The target is bacterial ribosomal protein L30E.

Target sequence: MNDRILSLLGICKRAGKLITGADTTIDSIRKSKAKLVIFANDFSKSSKKSVQTAADECNVKTLTMNRSKEEIGFALGKICGVMTTEDKGFADKLEQLIENESGGELYDKI

Starting minibinder sequence: SLMEAIESIATYAVHNYKSEEEADKALDGAMILESYKKKGYLTSEDIKILNSEPFQKALNEYLKKLQ

Predicted complex (target, then binder):
């Protein structure tokens, strides 16, 4: 597997450190446990808004990776549009990998 | 088991190095083991990463837990 992001997500899941799904992610955010929220690039707009609202209110960072729900599903064993981890080590590494792949995506967009 | 080793090594790698280069080598080693589990062979480049000090340190920490 050449995909470092999806490989790390798979390992994170098997280590018991990956939370998947909108409702469970919001619960983790609201409990101040979520360290990073990650969206698929085709996550539905309405579900994404619900999660983003919770993340903004609780000051949790969100990123969108350039992977579809189906690509993530193949790596994780089920289709998934949104996920989080409560483990700072995995969160920090996932954040690094996703941001490095994006190149200039974090460039100011005002 | 190999799956438990992979999980332990990757978890150690993301928490226990200040150098990104060292953490990446240990993590790459865990990913190589996962790929090996599926494909059944290792390249010469894979073997170099598996012999690297950062990967060996993480592997040894897992092995200590088995005692």
């Amino acid at each position: 597997m050449n995909d470092r992001i999806l490989s790390l997500l798979g390992i994170c899941k098997r280590a018991g450190k990956l939370i998947t799904g909108a409702d469970t992610t919001i619960d983790s955010i609201r409990k101040s446990k979520a360290k990073l929220v990650i969206f698929a690039n085709d996550f539905s707009k309405s579900s994404k808004k619900s999660v983003q609202t919770a993340a903004d209110e609780c000051n949790v960072k969100t990123l969108t990776m350039n992977r579809s729900k189906e690509e993530i599903g193949f790596a994780l064993g089920k289709i998934c549009g949104v996920m989080t981890t409560e483990d700072k080590g995995f969160a920090d590494k996932l954040e690094q990998l996703i941001e490095n792949e994006s190149g200039g995506e974090l460039y100011d967009k005002i | 088991s190999l799956m438990e080793a992979i999980e332990s090594i990757a978890t150690y790698a993301v928490h226990n190095y200040k150098s990104e280069e060292e953490a990446d080598k240990a993590l790459d080693g865990a990913m190589i083991l996962e790929s090996y589990k599926k494909k059944g062979y290792l390249t010469s480049e894979d073997i170099k990463i598996l012999n690297s000090e950062p990967f060996q340190k993480a592997l040894n920490e897992y092995l200590k837990k088995l005692q």

All structures and binding effects described here are computed predictions, not measurements.

What happens when the starting binder receives V14S and M31H together?

Prediction: The candidate scores far below the start. Binder Val14, in helix 1, rests against target Gly89 and Phe90, while binder Met31, in helix 2, lies against target Arg4 and Leu8. With both replacements, no reliable bound arrangement emerges. Polar side chains probably serve these packing sites poorly, but the two effects cannot be separated.

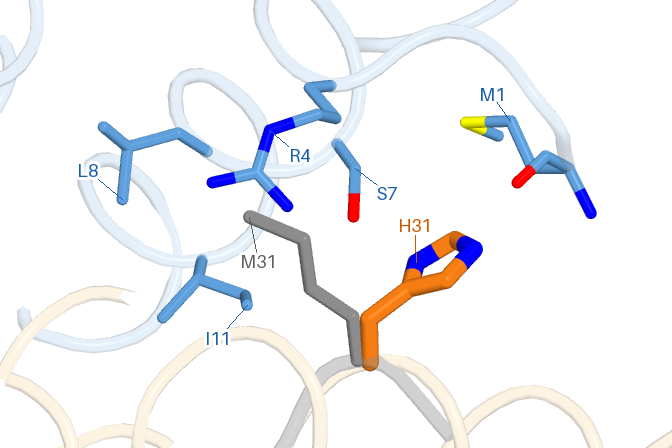
M31H is overlaid on the earlier pose, with the old side chain gray, the new one orange, and target residues, including Arg4 and Leu8, blue. Throughout, dashed lines are the polar contacts of just the one model drawn; only those that persist from model to model count as bonds in the text.

How does the starting design respond to D24Y alone?

Prediction: Its predicted affinity is much lower. Asp24, in binder helix 2, forms a salt bridge with target Lys93. Tyrosine removes the negative charge and adds a bulky ring. Either could explain the loss, though the modelled complex is too uncertain to show where the ring goes.

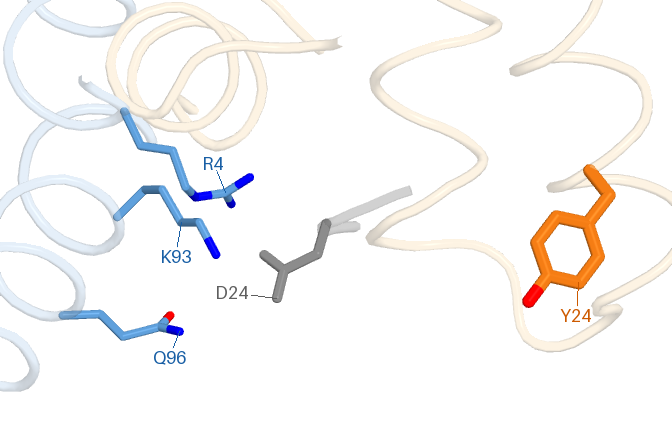
D24Y is overlaid on the earlier pose beside target Arg4, Lys93 and Gln96.

What does V14H do to the starting design?

Prediction: The candidate is predicted to bind far more weakly, and it has no dependable placement on the target. This single replacement shows that binder position 14 is sensitive in its own right. Target Gly89 and Phe90 seem to suit compact, nonpolar valine better than the larger, more polar histidine.

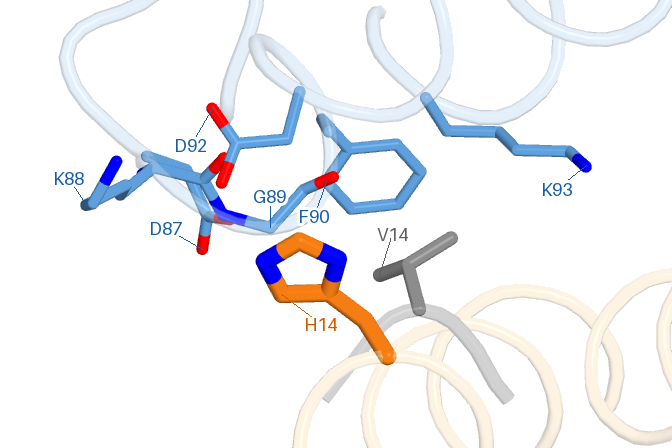
V14H is overlaid on the earlier pose near target Asp87, Gly89 and Phe90.

Where does the pair D24E and S35Y stand against the start?

Prediction: It scores far below, so the start remains the best design so far. Binder Ser35 has no lasting target contact, and the candidate's own contacts cannot be assigned reliably. Glutamate keeps the charge that pairs binder Asp24 with target Lys93, so the cause may be its extra length, the tyrosine's bulk, or both.

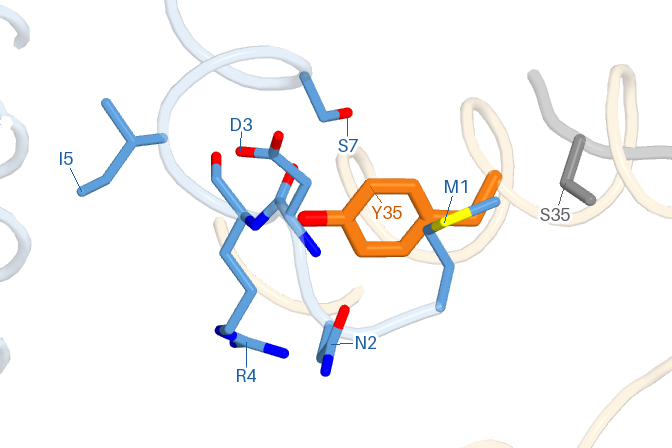
S35Y is shown with target Met1, Asn2, Arg4 and Ser7.

What follows from combining E7P and E20K?

Prediction: Predicted affinity is much higher, and this candidate becomes the best design so far. In binder helix 1, Glu7 lies against target Arg14, whereas Pro7 meets both Arg14 and Ala15. Proline often disrupts helices, but its compact nonpolar ring may fit this patch. In binder helix 2, Glu20 only grazes target Gln96, whereas Lys20 hydrogen-bonds to it.

Elsewhere, binder Ala10 gains contact with target Phe90, and binder Lys37 comes near target Arg14, a potentially repulsive pairing of positive charges. Neither replacement can be credited alone, and both carry forward.

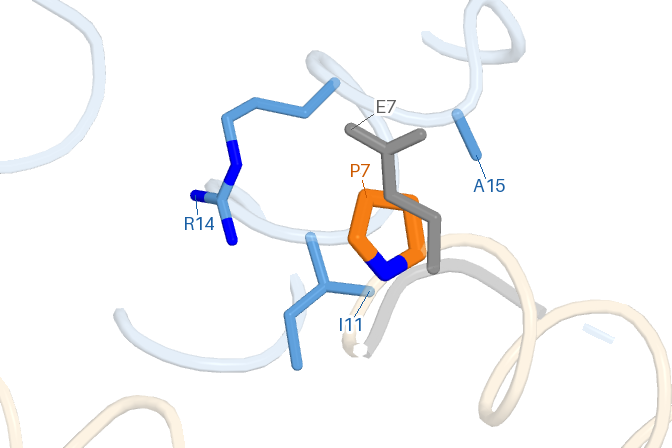
E7P is shown with target Ile11, Arg14 and Ala15.

With Pro7 and Lys20 in the binder, what is the effect of I6V and K37R?

Prediction: Predicted affinity is about the same, and the pair is not kept. Binder Val6 touches target Ile11 just as the larger isoleucine does. Binder Arg37, like the lysine it replaces, holds a positive charge near target Arg14. Both replacements preserve the local chemistry, which fits the outcome.

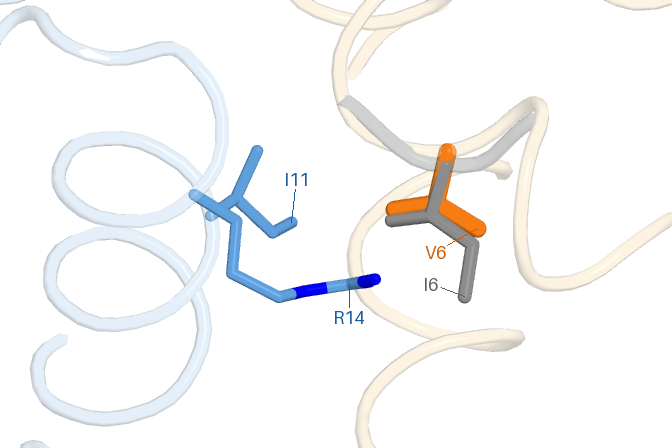
I6V is shown with target Ile11 and Arg14.

How does a candidate carrying A10F and V14M fare?

Prediction: It scores far below the best design so far. Binder Ala10 and Val14 sit about one helical turn apart, and both touch target Phe90. Enlarging them together leaves no trustworthy model of the complex. Since both new side chains are hydrophobic, crowding is a likelier cause than polarity.

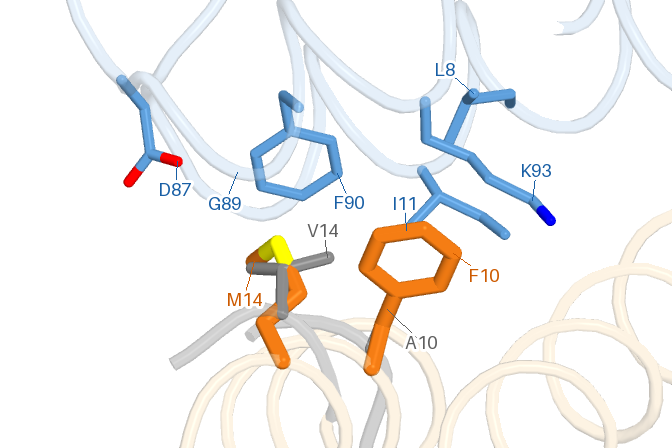
A10F and V14M are shown with target Leu8, Ile11, Gly89 and Phe90.

And what of A10S by itself?

Prediction: The binder is predicted to bind much more weakly. Its Ser10 still touches target Phe90, as alanine does, but the hydrogen bond from binder Lys20 to target Gln96 disappears. A hydroxyl may be costly to bury against the aromatic ring, and the lost bond hints at a wider shift. A contact can persist even when its chemistry becomes less suitable.

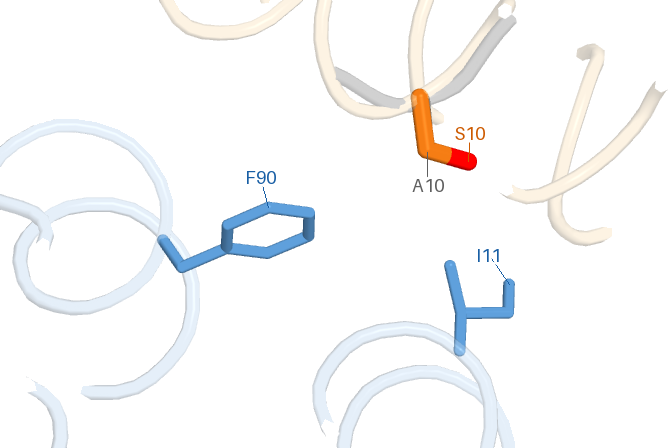
A10S is shown with target Ile11 and Phe90.

What changes with K20A?

Prediction: Predicted affinity is lower, so the binder keeps Lys20. Lysine reaches target Gln96 and hydrogen-bonds to it, while alanine makes no consistent target contact. This isolated replacement suggests that the long side chain and its polar tip contribute, although it does not reveal how much of the earlier gain comes from E20K.

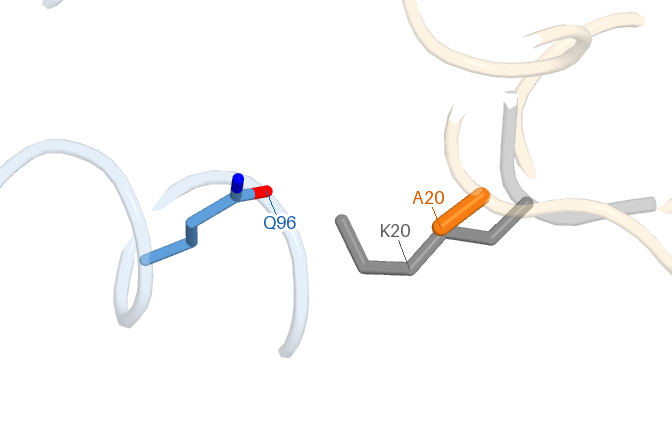
K20A is shown with target Gln96.

How does M31L compare with the best design so far?

Prediction: The candidate is predicted to bind more tightly, and M31L carries forward alongside E7P and E20K. Binder Met31 lies against target Arg4 and Leu8, whereas Leu31 meets target Ser7 and Leu8. Leucine keeps the site hydrophobic, and its branched, less flexible side chain may fit this target helix more snugly.

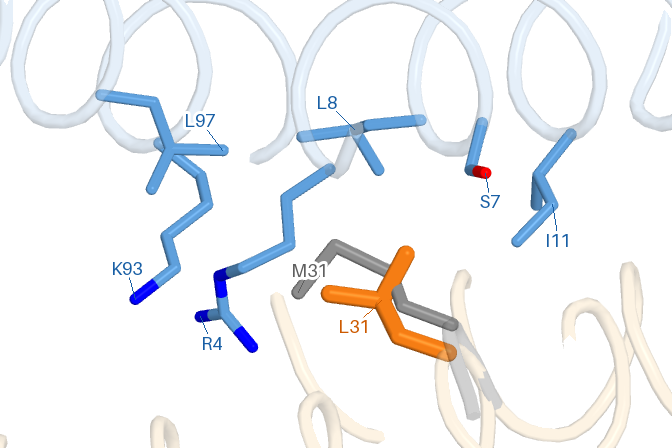
M31L is shown with target Arg4, Ser7, Leu8 and Ile11.

What do E34D and K39E do to the binder that now carries Leu31?

Prediction: The candidate scores below it. Binder Asp34 retains both of glutamate's interactions, the contact with target Ile11 and the salt bridge to target Arg14. Binder Lys39 has no regular partner on the target, and Glu39 only brushes target Met1. These contacts do not explain the decline.

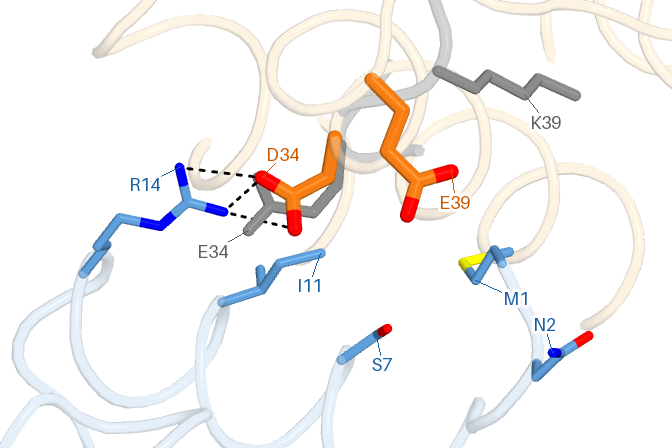
E34D and K39E are shown with target Met1, Ser7, Ile11 and Arg14.

What if E34D is paired with T11I?

Prediction: Predicted affinity is lower than for the best design so far. Binder Thr11 skims target Ala15 and Phe90, and isoleucine makes fuller contact with both. Binder Asp34 keeps its interactions with target Ile11 and Arg14 and adds a hydrogen bond to target Ser7. The contacts look richer, so they leave this result unexplained.

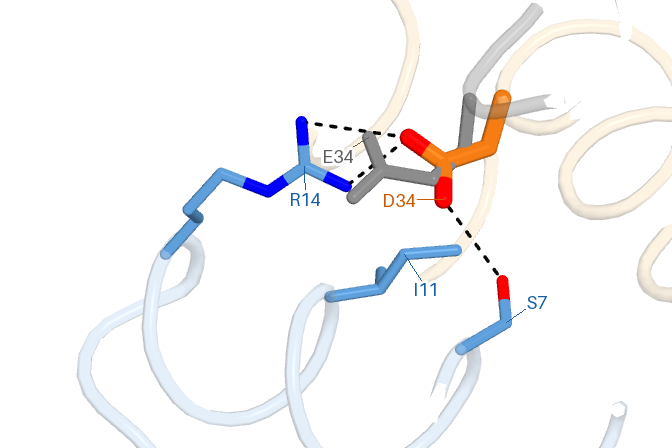
E34D is shown with target Ser7, Ile11 and Arg14.

How do D28E and E34Q, both in binder helix 2, affect the design?

Prediction: It is predicted to bind more weakly. Binder Glu28 preserves aspartate's salt bridge to target Arg4. Binder Gln34 still touches target Ile11, but offers target Arg14 a hydrogen bond in place of a salt bridge. The binder also gains a backbone hydrogen bond from its Met3 to that arginine. Losing the charge pair is a plausible cause, though the longer side chain at position 28 could also matter.

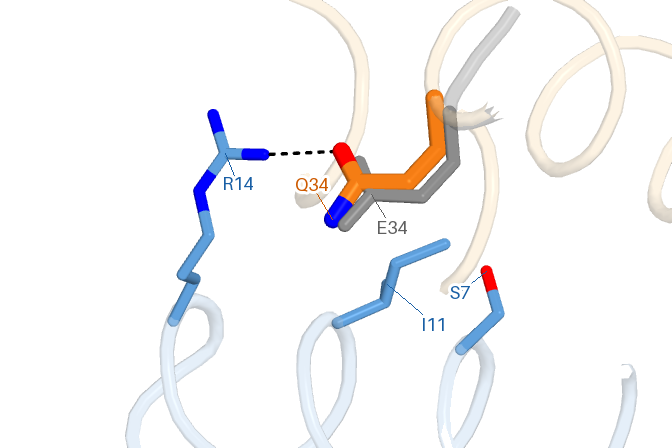
E34Q is shown with target Ser7, Ile11 and Arg14.

What is the result of P7E together with E34D?

Prediction: The candidate scores far below the best design so far. Restoring binder Glu7 keeps contact with target Arg14 but gives up target Ala15. Binder Asp34 hydrogen-bonds to target Ser7, losing both the target Ile11 contact and the Arg14 salt bridge. Binder Ala10 moves from target Phe90 to Ile11, and binder Leu31 picks up target Arg4. The pattern suggests a shifted interface, perhaps because proline helps set the binder's position, but neither replacement is isolated.

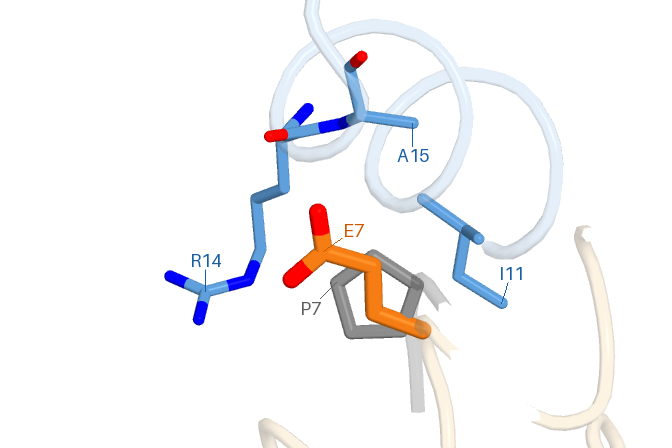
P7E is shown with target Ile11, Arg14 and Ala15.

Where does K38R leave the design?

Prediction: It scores about level with the best design so far, and the replacement is not kept. Binder Lys38 has no persistent target contact, and arginine only grazes target Asn2. Binder His15 also loses its packing against target Asp87. Keeping the same charge at the interface's edge appears to matter little.

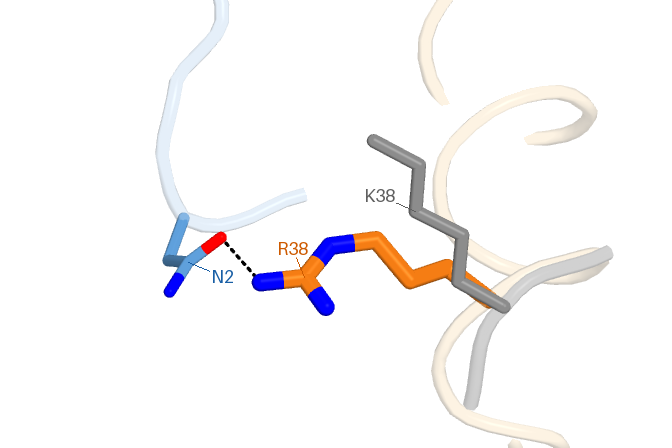
K38R is shown with target Asn2.

What happens when H15N accompanies E34D?

Prediction: Predicted affinity is higher, and both replacements are kept. Binder His15 rests against target Asp87 and hydrogen-bonds to it. The smaller Asn15 keeps a hydrogen bond to that loop residue and adds one to the backbone of target Gly89. Binder Asp34 maintains the target Ile11 contact and Arg14 salt bridge, while binder Leu31 loses touch with target Leu8.

The new backbone bond is a plausible source of the gain, since the other candidates with E34D all lose predicted affinity. Neither replacement is tested alone, however, so the credit belongs to the pair.

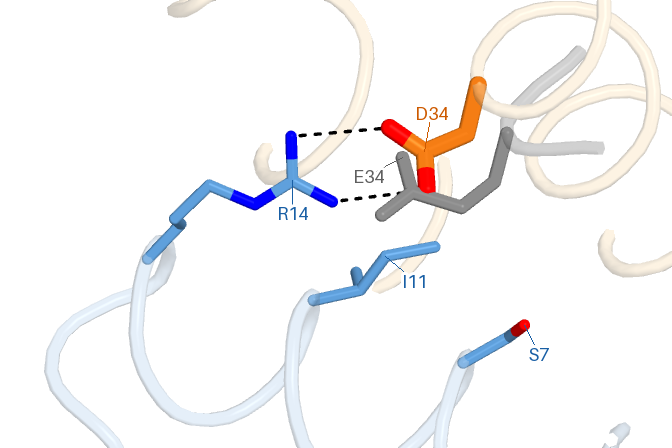
E34D is shown beside target Ser7, Ile11 and Arg14.

How does this updated binder respond to V14W and N15Y?

Prediction: It is predicted to bind far more weakly, with no reliable bound arrangement. Large aromatic side chains replace the valine that meets target Gly89 and Phe90 and the asparagine that bonds to target Asp87 and Gly89. They probably crowd this patch and disrupt its hydrogen bonds.

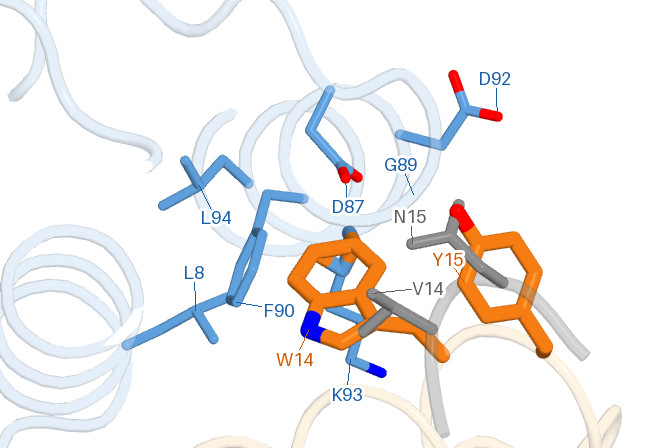
V14W and N15Y are shown with target Asp87, Gly89, Phe90 and Lys93.

The best design overall carries E7P, H15N, E20K, M31L and E34D, and its predicted affinity is much higher than that of the start.

Final sequence: SLMEAIPSIATYAVNNYKSKEEADKALDGALILDSYKKKGYLTSEDIKILNSEPFQKALNEYLKKLQ

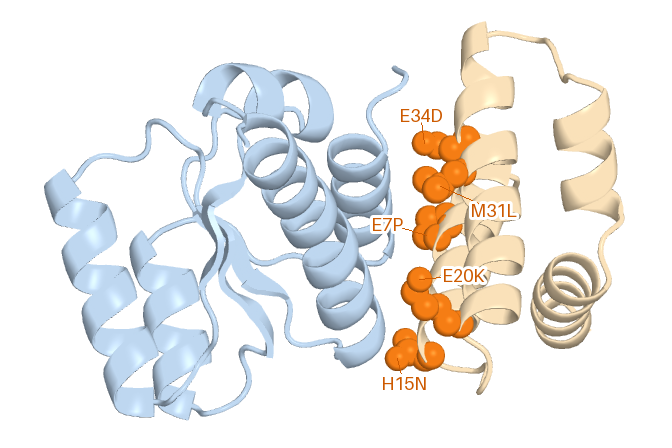
The final complex shows the target in pale blue and the binder in pale orange, with side chains that differ from the start as orange spheres.

Against this target, the predictions favor a compact, largely nonpolar face on binder helix 1. Binder Ile6 meets target Ile11, binder Pro7 meets target Arg14 and Ala15, and binder Ala10, Thr11 and Val14 gather around target Phe90. Beside them, a small amide at binder position 15 can hydrogen-bond to target Asp87 and the Gly89 backbone.

On helix 2, the predictions favor leucines flanked by acidic side chains. Binder Leu27 lies against target Leu8 and Lys93, and binder Leu31 against target Ser7. Binder Asp24, Asp28 and Asp34 pair with target Lys93, Arg4 and Arg14, respectively, though glutamate can also form the latter two bridges. Lysine is preferred to alanine at binder position 20, where it reaches target Gln96, by packing rather than hydrogen bonding in the final model.

The single replacements argue against serine at binder position 10, histidine at 14 and tyrosine at 24. With less certainty, the paired ones argue against bulky side chains at 10, 14 and 15, a return to glutamate at 7, and loss of the negative charge at 34.